# Reading a Nanobody Interface on a Bacterial Thioesterase, One Mutation at a Time

Our target is a thioesterase from a Planctomycetaceae bacterium, an enzyme of the kind that cleaves thioester bonds. The sequence shown may be a single domain of it.

Target sequence: MLSEHQIQIRVGYHEVDSMGRLYHGHYFTYFEKARLELLRASGRNYRDLEEAGHFVVVTQCGCRFLAAARYDDLLTVRVVVGEVRGARAEHEYQVFNQDNLIALGHATLAMVDRDGKVRRLPPSWRTAAPSGDDPE

The site is mostly strand, with some loop. It mixes greasy residues (L66, A67, F96, L101, L104) with polar and charged ones: R64 is positive, E90 and E92 are negative, and Q60, Q94, N100 and H106 can hydrogen bond.

The binder is a nanobody, a single domain that reaches its target mainly through three loops, CDR1 to CDR3.

Starting binder sequence: QVQLQESGGGLVQAGGSLRLSCAASGSLSSITLLGWYRQAPGKQRELVAVIHSRGTLYADSVKGRFTISRDNAKNTVYLQMDSLRPEDTAVYYCNAQKVFADYEEYWGQGTQVTVSS

Predicted complex (target, then binder):
């Protein structure tokens, strides 16, 4: 799995409040989009994982909002893979508006089966670490 | 515990420059954000600049005139203030934040910056 990935998202008219500011809840949707593209860039398809009975759930998440974003801003959303241990993976997020860091995010992920039971993450969910980690 | 010590404040004429320093000590490994805030008499404390390992943020009022930077070897954060204006007169405070898991926030004692017209 890649250790990081970034995407660009243009803030849409439907995503802003009456003052033209990006509603804070949409940051978590942006984090999800970045995570999905990280998985795809790492050779995985989320639909195929779910068809094979593997479901990724968020058990904890948070966001620190540093500055507002507005309609038509082009944001860069970066996802960084942190610790992967047992049934859990930690992801970090940064959101940029041009050169400005406007938000920091995190999420704790778990893998579950179709019955919602927590399952161990496969070894392939580890990052492509520096030499010496899990040489295949 | 994190301790922050500011220095470099003083009196300067409009158009001049100052460089503030903030030495950080203690348990720094969990600190995510370092920054500068200021408080003018009769006003609320406001953000000036913040630095993260992946980027920076400036208040609109100081963008292009102030530069935040960090020396990791010295555990010191700096604020280079150029083209100073009388409205920049304030007490400047260093700030450190642990933003995830258990939120924690630390402040320095402040340093006075006075810009005369």
């Amino acid at each position: 799995m890649l250790s990081e990935h970034q995407i660009q998202i243009r803030v849409g008219y439907h995503e802003v409040d009456s003052m033209g500011r990006l509603y804070h809840g949409h940051y978590f949707t942006y984090f999800e989009k970045a995570r999905l593209e990280l998985l795809r860039a790492s050779g995985r398809n989320y639909r195929d994982l779910e068809e094979a009975g593997h479901f990724v759930v968020v058990t904890q998440c948070g966001c620190r909002f540093l500055a507002a974003a507005r309609y038509d801003d082009l944001l860069t959303v970066r996802v960084v893979v942190g610790e992967v241990r047992g049934a859990r993976a930690e992801h970090e997020y940064q959101v940029f508006n041009q050169d400005n860091l406007i938000a920091l995010g995190h999420a704790t992920l778990a893998m579950v089966d179709r019955d919602g039971k927590v399952r161990r993450l496969p070894p392939s969910w580890r990052t492509a670490a520096p030499s010496g980690d899990d040489p295949e | 515990q994190v301790q922050l010590q500011e220095s470099g404040g003083g009196l300067v004429q409009a158009g001049g420059s100052l460089r503030l320093s903030c030495a950080a000590s203690g348990s720094l490994s969990s600190i995510t954000l370092l920054g500068w805030y200021r408080q003018a008499p009769g006003k609320q404390r406001e953000l000036v600049a913040v630095i993260h390992s992946r980027g920076t943020l400036y208040a609109d009022s100081v963008k292009g005139r102030f530069t935040i930077s960090r020396d990791n070897a010295k555990n010191t954060v700096y604020l280079q203030m150029d083209s100073l204006r009388p409205e920049d007169t304030a007490v400047y405070y260093c700030n450190a934040q642990k933003v995830f898991a258990d939120y924690e926030e630390y402040w320095g004692q402040g340093t006075q910056v006075t810009v005369s017209s």

Both chains are numbered sequentially as shown. At the start, the binder's L33 (CDR1) rests on the target's L66 and L104, L57 (CDR2) covers L66, A67 and N100, and F100 (CDR3) sits against C63, L104, G105 and H106.

Everything here, structures and outcomes alike, is computed by a model, and nothing has been measured. Each design mutates the best one so far, which I call the baseline. Try calling each result from the mutation alone.

## Design 1: L33→F / H52→L / F100→L

We change one residue in each CDR. Affinity is predicted to diminish greatly versus the baseline, so the starting binder stays. In it, L33 and H52 both touch the target's L104, and F100 covers the neighboring G105 and H106. With all three replaced, the model no longer places the binder reliably. Greasy side chains replace greasy ones at 33 and 100, so perhaps shape matters here as well as polarity, but the trio can't be separated.

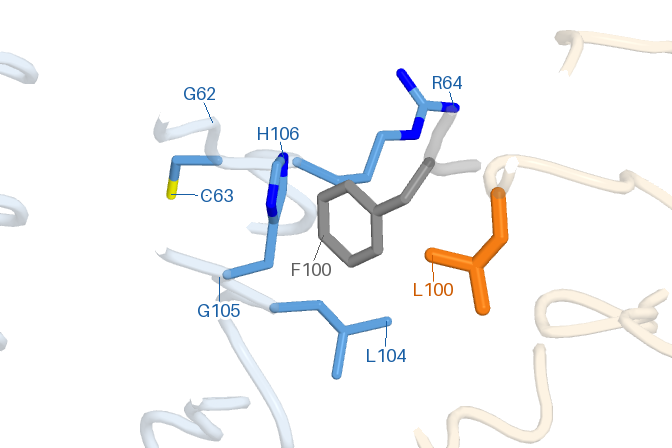
Close-up of F100→L laid onto the earlier design's pose, with the old side chain gray, the new one orange and the target's G62, C63, R64, L104, G105 and H106 blue. These views use one predicted model apiece and draw its polar contacts as dashes; the discussion ignores those that don't recur across predictions.

## Design 2: R54→E / G55→A / F100→T

Two neighbors in CDR2 change, plus F100 in CDR3. Against this target the prediction is favorable, and the trio becomes the baseline. R54 had paired with the target's E4 while sitting near R78, a like charge; E54 makes no lasting contact. A55 now rests on F96. T100 gives up the broad contact of F100, but its backbone hydrogen bonds to H106. Elsewhere, the binder's H52 gains a hydrogen bond to Q94, and A101 now touches Q60. Which mutation deserves the credit is unknown.

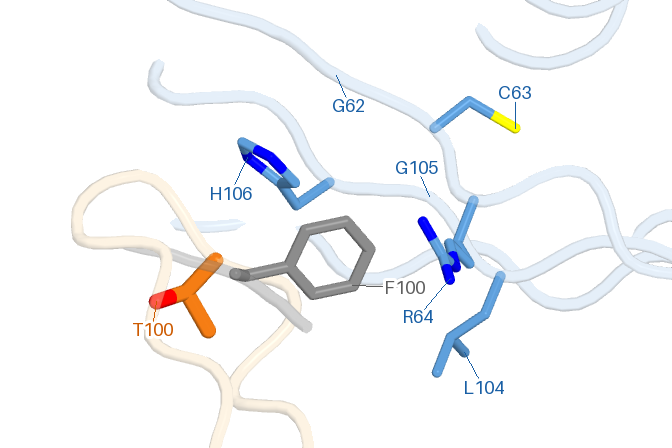
Close-up of F100→T with the target's G62, C63, R64, L104, G105 and H106.

## Design 3: L33→V / T56→K / Q97→M

One mutation falls in each CDR again. Together they are predicted to weaken binding severely, and the baseline holds. There, L33 fills space against L66 and L104, T56 pairs backbone to backbone with L101, and Q97 hydrogen bonds to R64. The new complex has no dependable placement. One likely contributor is methionine, which can't offer R64 the hydrogen bond that glutamine did.

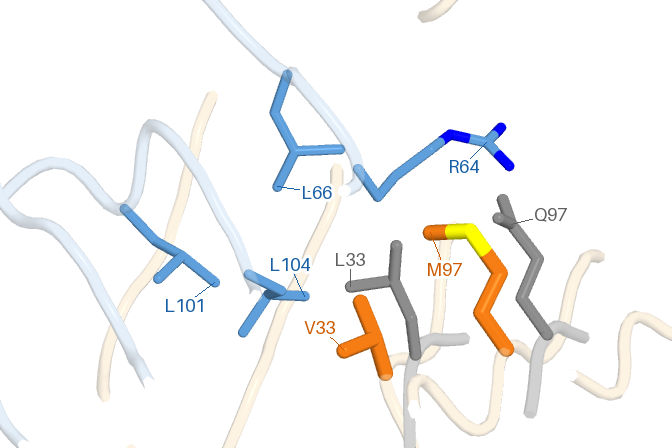
Close-up of L33→V and Q97→M with the target's R64, L66, L101 and L104.

## Design 4: H52→F

This is a single mutation in CDR2. It is expected to make binding far weaker, so H52 stays. In the baseline, H52 hydrogen bonds to the target's Q94 and leans on L104. In this model the whole binder sits differently, and F52 ends up against V57. The contacts show that the binder has moved, but not why.

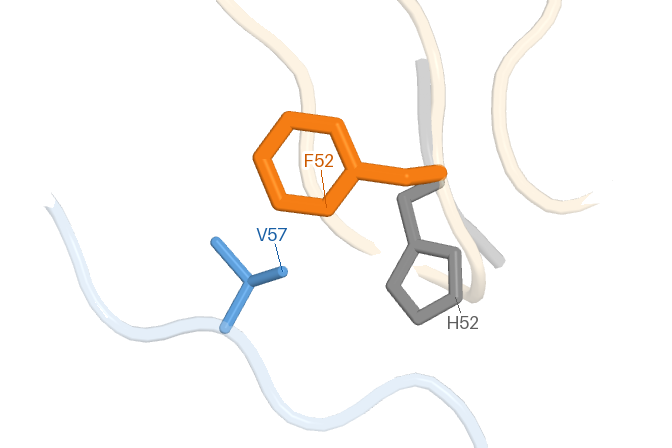
Close-up of H52→F, the old binder laid onto the new pose, with the target's V57.

## Design 5: H52→R

Here is the same position, now with a long, positively charged side chain. Affinity is predicted to drop sharply versus the baseline, which we keep. H52 was serving both Q94 and the greasy L104, and with arginine the model finds no binding position it can trust. A plausible reason is that a full charge is poorly suited to a spot beside a leucine.

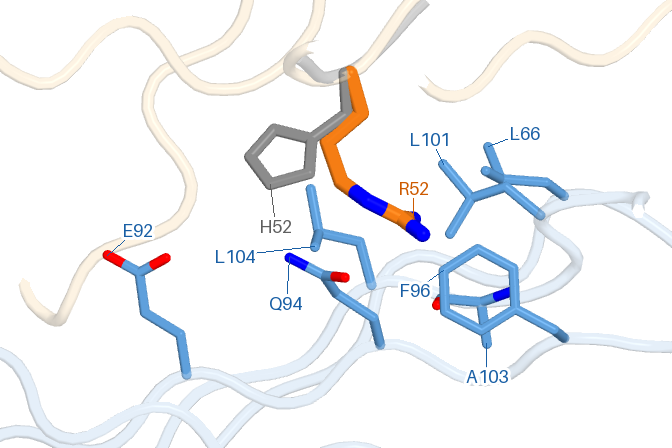
Close-up of H52→R laid onto the earlier design's pose, with the target's L66, E92, Q94, F96, L101, A103 and L104.

## Design 6: H52→N / V99→T / A101→L

Now one CDR2 residue and two in CDR3 change. For this target the prediction is strongly unfavorable, and the baseline is unchanged. It had V99 against R64 and L104, and A101 beside Q60 with a backbone hydrogen bond to H106. None of that can be read with confidence in the variant. Threonine is more polar than valine, which may suit L104 less well, but three changes at once hide the culprit.

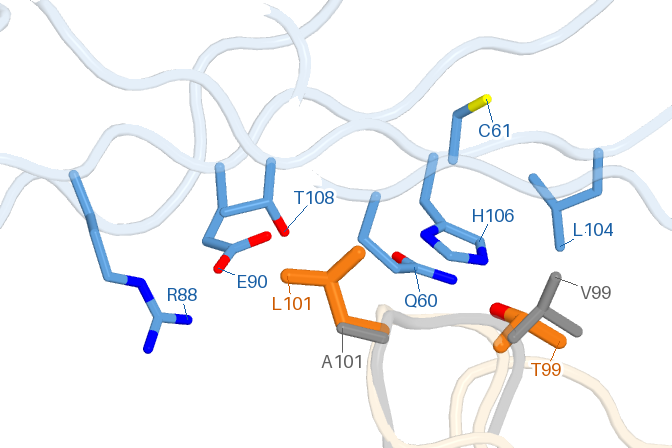
Close-up of V99→T and A101→L laid onto the earlier design's pose, with the target's Q60, C61, R88, E90, L104, H106 and T108.

## Design 7: I31→R / H52→F / Q97→E

Phenylalanine returns at 52, this time with company in CDR1 and CDR3. The three together are predicted to improve binding, and they become the baseline. I31 had no lasting contact; R31 forms a salt bridge with the target's E92. E97 forms another with R64, where Q97 had a hydrogen bond. F52 now lies on Q94 and L104, and the binder's Y37 gains a hydrogen bond to R64, although A101 lets go of Q60. The likely theme is opposite charges meeting, though the trio shares the credit.

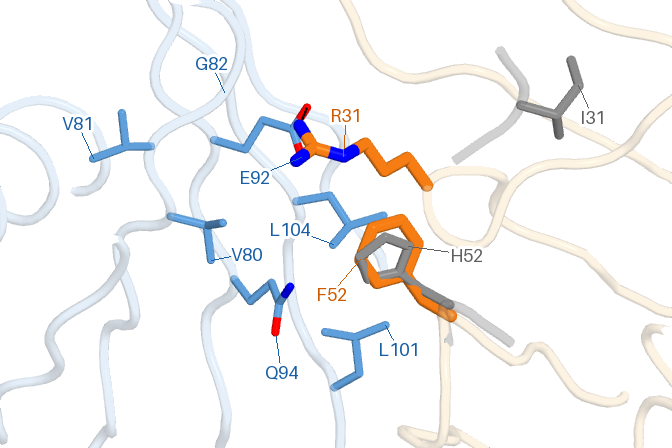
Close-up of H52→F and I31→R with the target's V80, V81, G82, E92, Q94, L101 and L104.

## Design 8: L28→I

This is a swap between two greasy side chains of the same size in CDR1. It is expected to make binding no different, and we carry on with L28. Neither leucine nor isoleucine makes a lasting contact with the target, which fits the flat result.

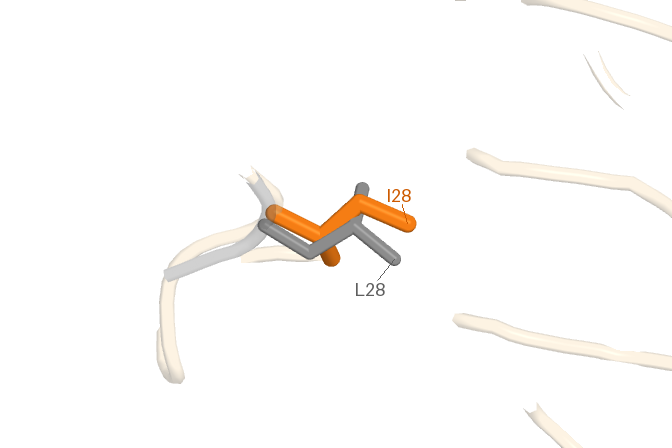
Close-up of L28→I, where no target residue is close enough to be drawn.

## Design 9: E104→R

In CDR3, a negative side chain becomes a positive one. Affinity is predicted to improve over the baseline, so R104 is carried forward. Yet the binder's residue 104 has no lasting contact with the target before or after. The contacts don't explain this gain.

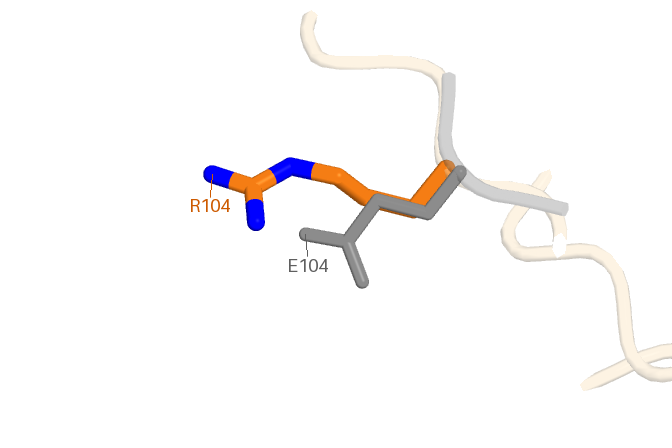
Close-up of E104→R, where no target residue is close enough to be drawn.

## Design 10: R31→F

We go back to CDR1 and trade the arginine for an aromatic ring. For this target the prediction is strongly unfavorable, and R31 stays. F31 actually touches more of the target, reaching L104 and G105 as well as E92. What it loses is the salt bridge, and the likely reason for the drop is that a neutral ring can't answer E92's negative charge.

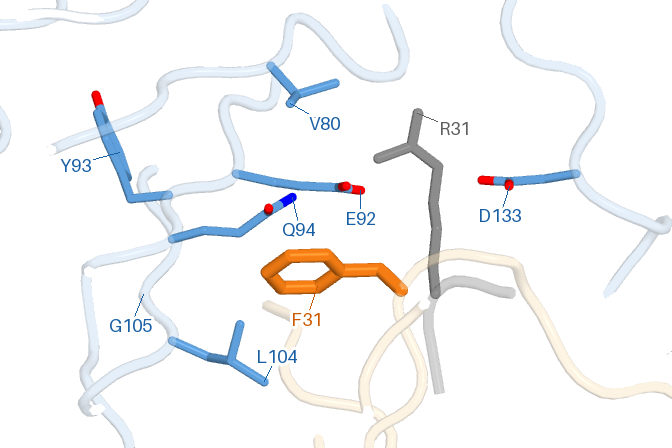
Close-up of R31→F with the target's V80, E92, Y93, Q94, L104, G105 and D133.

## Design 11: F52→Y

This one adds a single hydroxyl to the CDR2 ring. It is predicted to have almost no effect on binding, and the baseline keeps F52. Y52 still lies on Q94 and L104, extends to L101 and E92, and hydrogen bonds to E92. Meanwhile the binder's R31 no longer packs against E92. Perhaps the gain and the loss roughly cancel.

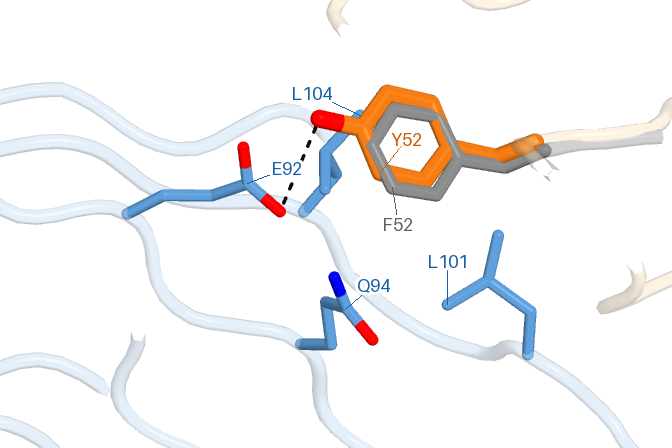
Close-up of F52→Y with the target's E92, Q94, L101 and L104.

## Design 12: S30→F / F52→V / A101→V

All three CDRs change, one residue each. Together the mutations are expected to make binding far weaker, and the baseline holds. F30 finds no lasting contact, where S30 only grazed D133. V52 reaches L101 but loses Q94 and L104, probably because it is smaller than phenylalanine. V101 touches Q60 and H106, but its backbone hydrogen bond to H106 is gone. We can't say which change costs most.

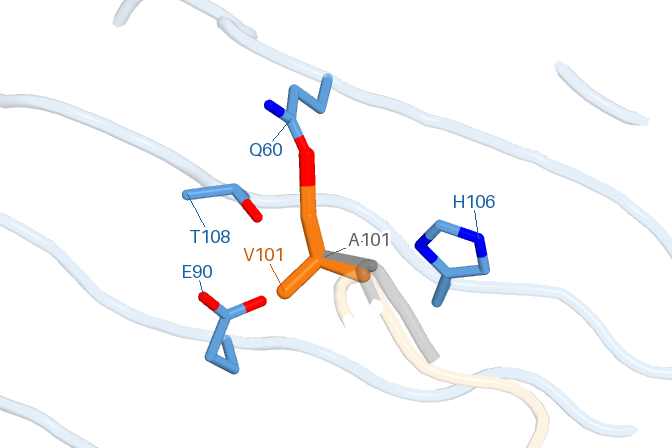
Close-up of A101→V with the target's Q60, E90, H106 and T108.

## Design 13: L57→I / E97→W / A101→Y

One CDR2 mutation joins two in CDR3. Affinity is predicted to diminish greatly versus the baseline, which stays. L57 had covered L66, A67 and N100, while E97 held its salt bridge with R64. The variant's placement is too uncertain to read contacts from. Tryptophan carries no charge to pair with R64, which may be part of the problem.

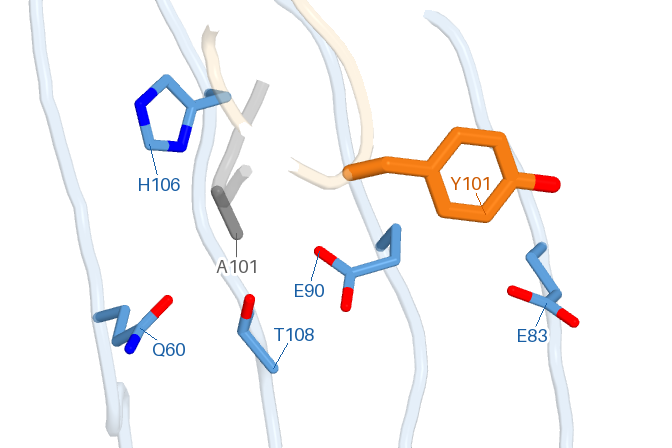
Close-up of A101→Y laid onto the earlier design's pose, with the target's Q60, E83, E90, H106 and T108.

## Design 14: S30→R / F52→A / T100→S

Again there is one mutation per CDR. For this target the prediction is strongly unfavorable, with no change of baseline. S100 keeps the backbone hydrogen bond to H106, and the binder's S53 even gains a hydrogen bond to Q94. R30 makes no lasting contact. A52 only grazes Q94 and L101, so the loss of the large ring is a reasonable suspect, though not an isolated one.

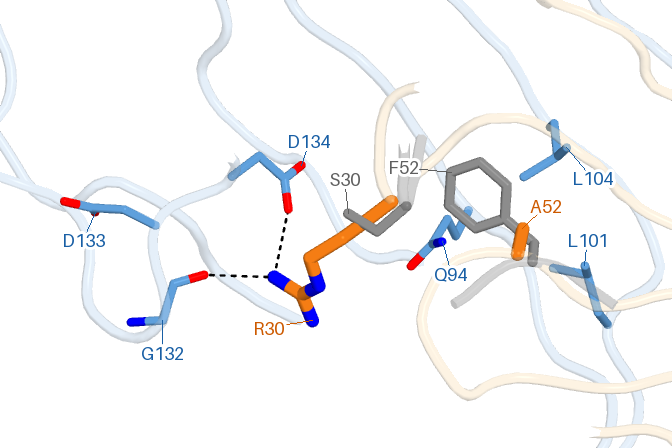
Close-up of F52→A and S30→R with the target's Q94, L101, L104, G132, D133 and D134.

## Design 15: R31→T

Position 31 is tested alone once more, now with a small polar side chain. The mutation is predicted to weaken binding, clearly but less drastically than many we have seen, and R31 stays. T31 only brushes E92 and D134. Threonine has no positive charge to pair with E92, which probably accounts for the loss.

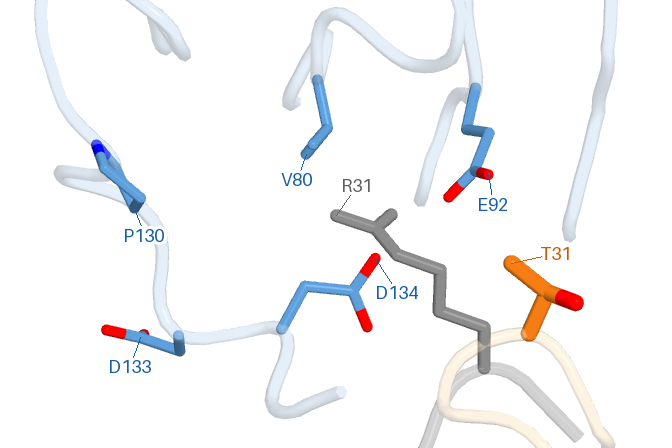
Close-up of R31→T with the target's V80, E92, P130, D133 and D134.

## Design 16: S30→T / L57→I / A101→R

Here three CDRs change, including a new charge at 101. The trio is expected to make binding far weaker, so the baseline remains. R101 does form a salt bridge with E90, but it also sits near R88, a like charge, and its backbone hydrogen bond goes to Q60 instead of H106. I57 only skims the patch that L57 covered well. A new salt bridge evidently doesn't rescue this combination.

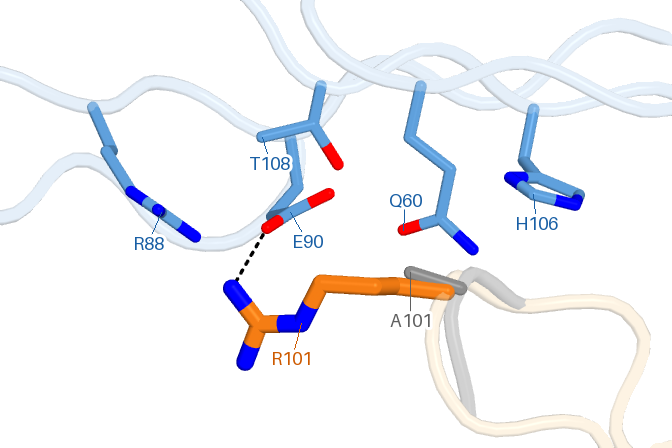
Close-up of A101→R with the target's Q60, R88, E90, H106 and T108.

## Design 17: R31→G / L33→V / V99→I

Two CDR1 residues and one in CDR3 change. Affinity is predicted to fall steeply versus the baseline, which is kept. Glycine has no side chain to meet E92, so that salt bridge must go. L33 and V99 had both leaned on the target's L104, but the model gives no trustworthy view of what replaces them.

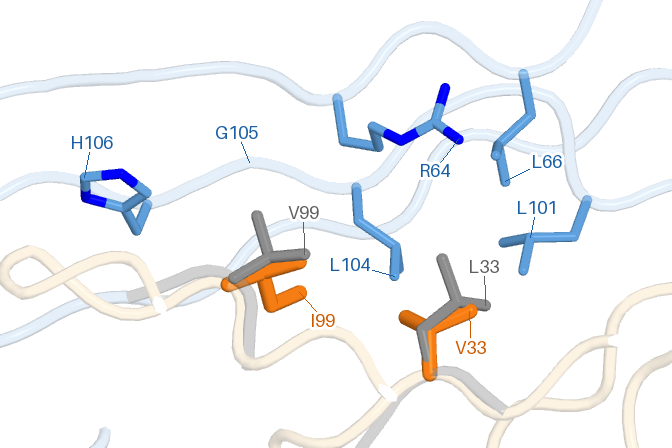
Close-up of V99→I and L33→V laid onto the earlier design's pose, with the target's R64, L66, L101, L104, G105 and H106.

## Design 18: V50→F

This is a single mutation at the edge of CDR2. For this target the prediction is strongly unfavorable, and V50 stays. F50 packs more fully on L66 than valine did, yet the binder's A101 loses its backbone hydrogen bond to H106. The larger ring may disturb the fit around it.

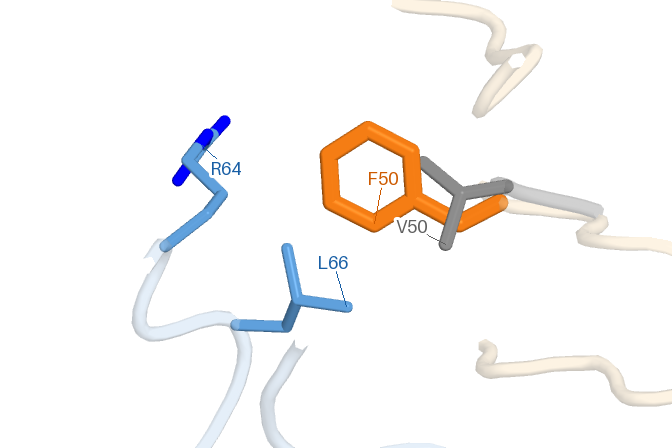
Close-up of V50→F with the target's R64 and L66.

## The design we end with

The best design overall is Design 9, which combines the mutations of Designs 2 and 7 with E104→R. It is predicted to bind far better than the starting binder.

Final binder sequence: QVQLQESGGGLVQAGGSLRLSCAASGSLSSRTLLGWYRQAPGKQRELVAVIFSEATLYADSVKGRFTISRDNAKNTVYLQMDSLRPEDTAVYYCNAEKVTADYREYWGQGTQVTVSS

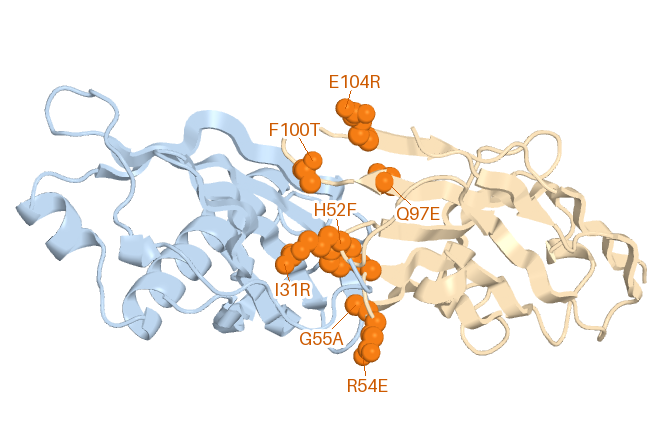
The whole final complex, with the target pale blue, the binder pale orange and the side chains that differ from the start as orange spheres.

## What this target wants from a binder

The clearest lesson is at position 31. The predictions favor a positive side chain facing the target's E92: both phenylalanine and threonine lose when tested alone. Across the site, an acid at 97 facing R64 looks sensible, but it arrived with two other mutations and was never isolated.

Position 52 favors a large aromatic over Q94 and L104. Phenylalanine and tyrosine score about equally in the later baseline, yet phenylalanine failed alone in the earlier one, so its surroundings matter. Arginine also failed there alone. Valine and alanine appeared only in losing trios.

For the greasy patch, keep leucine at 33 and 57, and valine at 99. Every replacement tried there lost, even close relatives, though always in company. Keep valine at 50 too, where phenylalanine alone was costly.

In CDR3, threonine at 100 and a small alanine at 101 let the backbone hydrogen bond to H106. Bulkier residues at 101 lost every time, again only in combinations. Arginine at 104 is favored for reasons the contacts don't show.

So the predictions favor matched charges at the polar edges, snug greasy side chains in the middle, and caution with bulk. More contact, or even a new salt bridge, is no guarantee of a better design.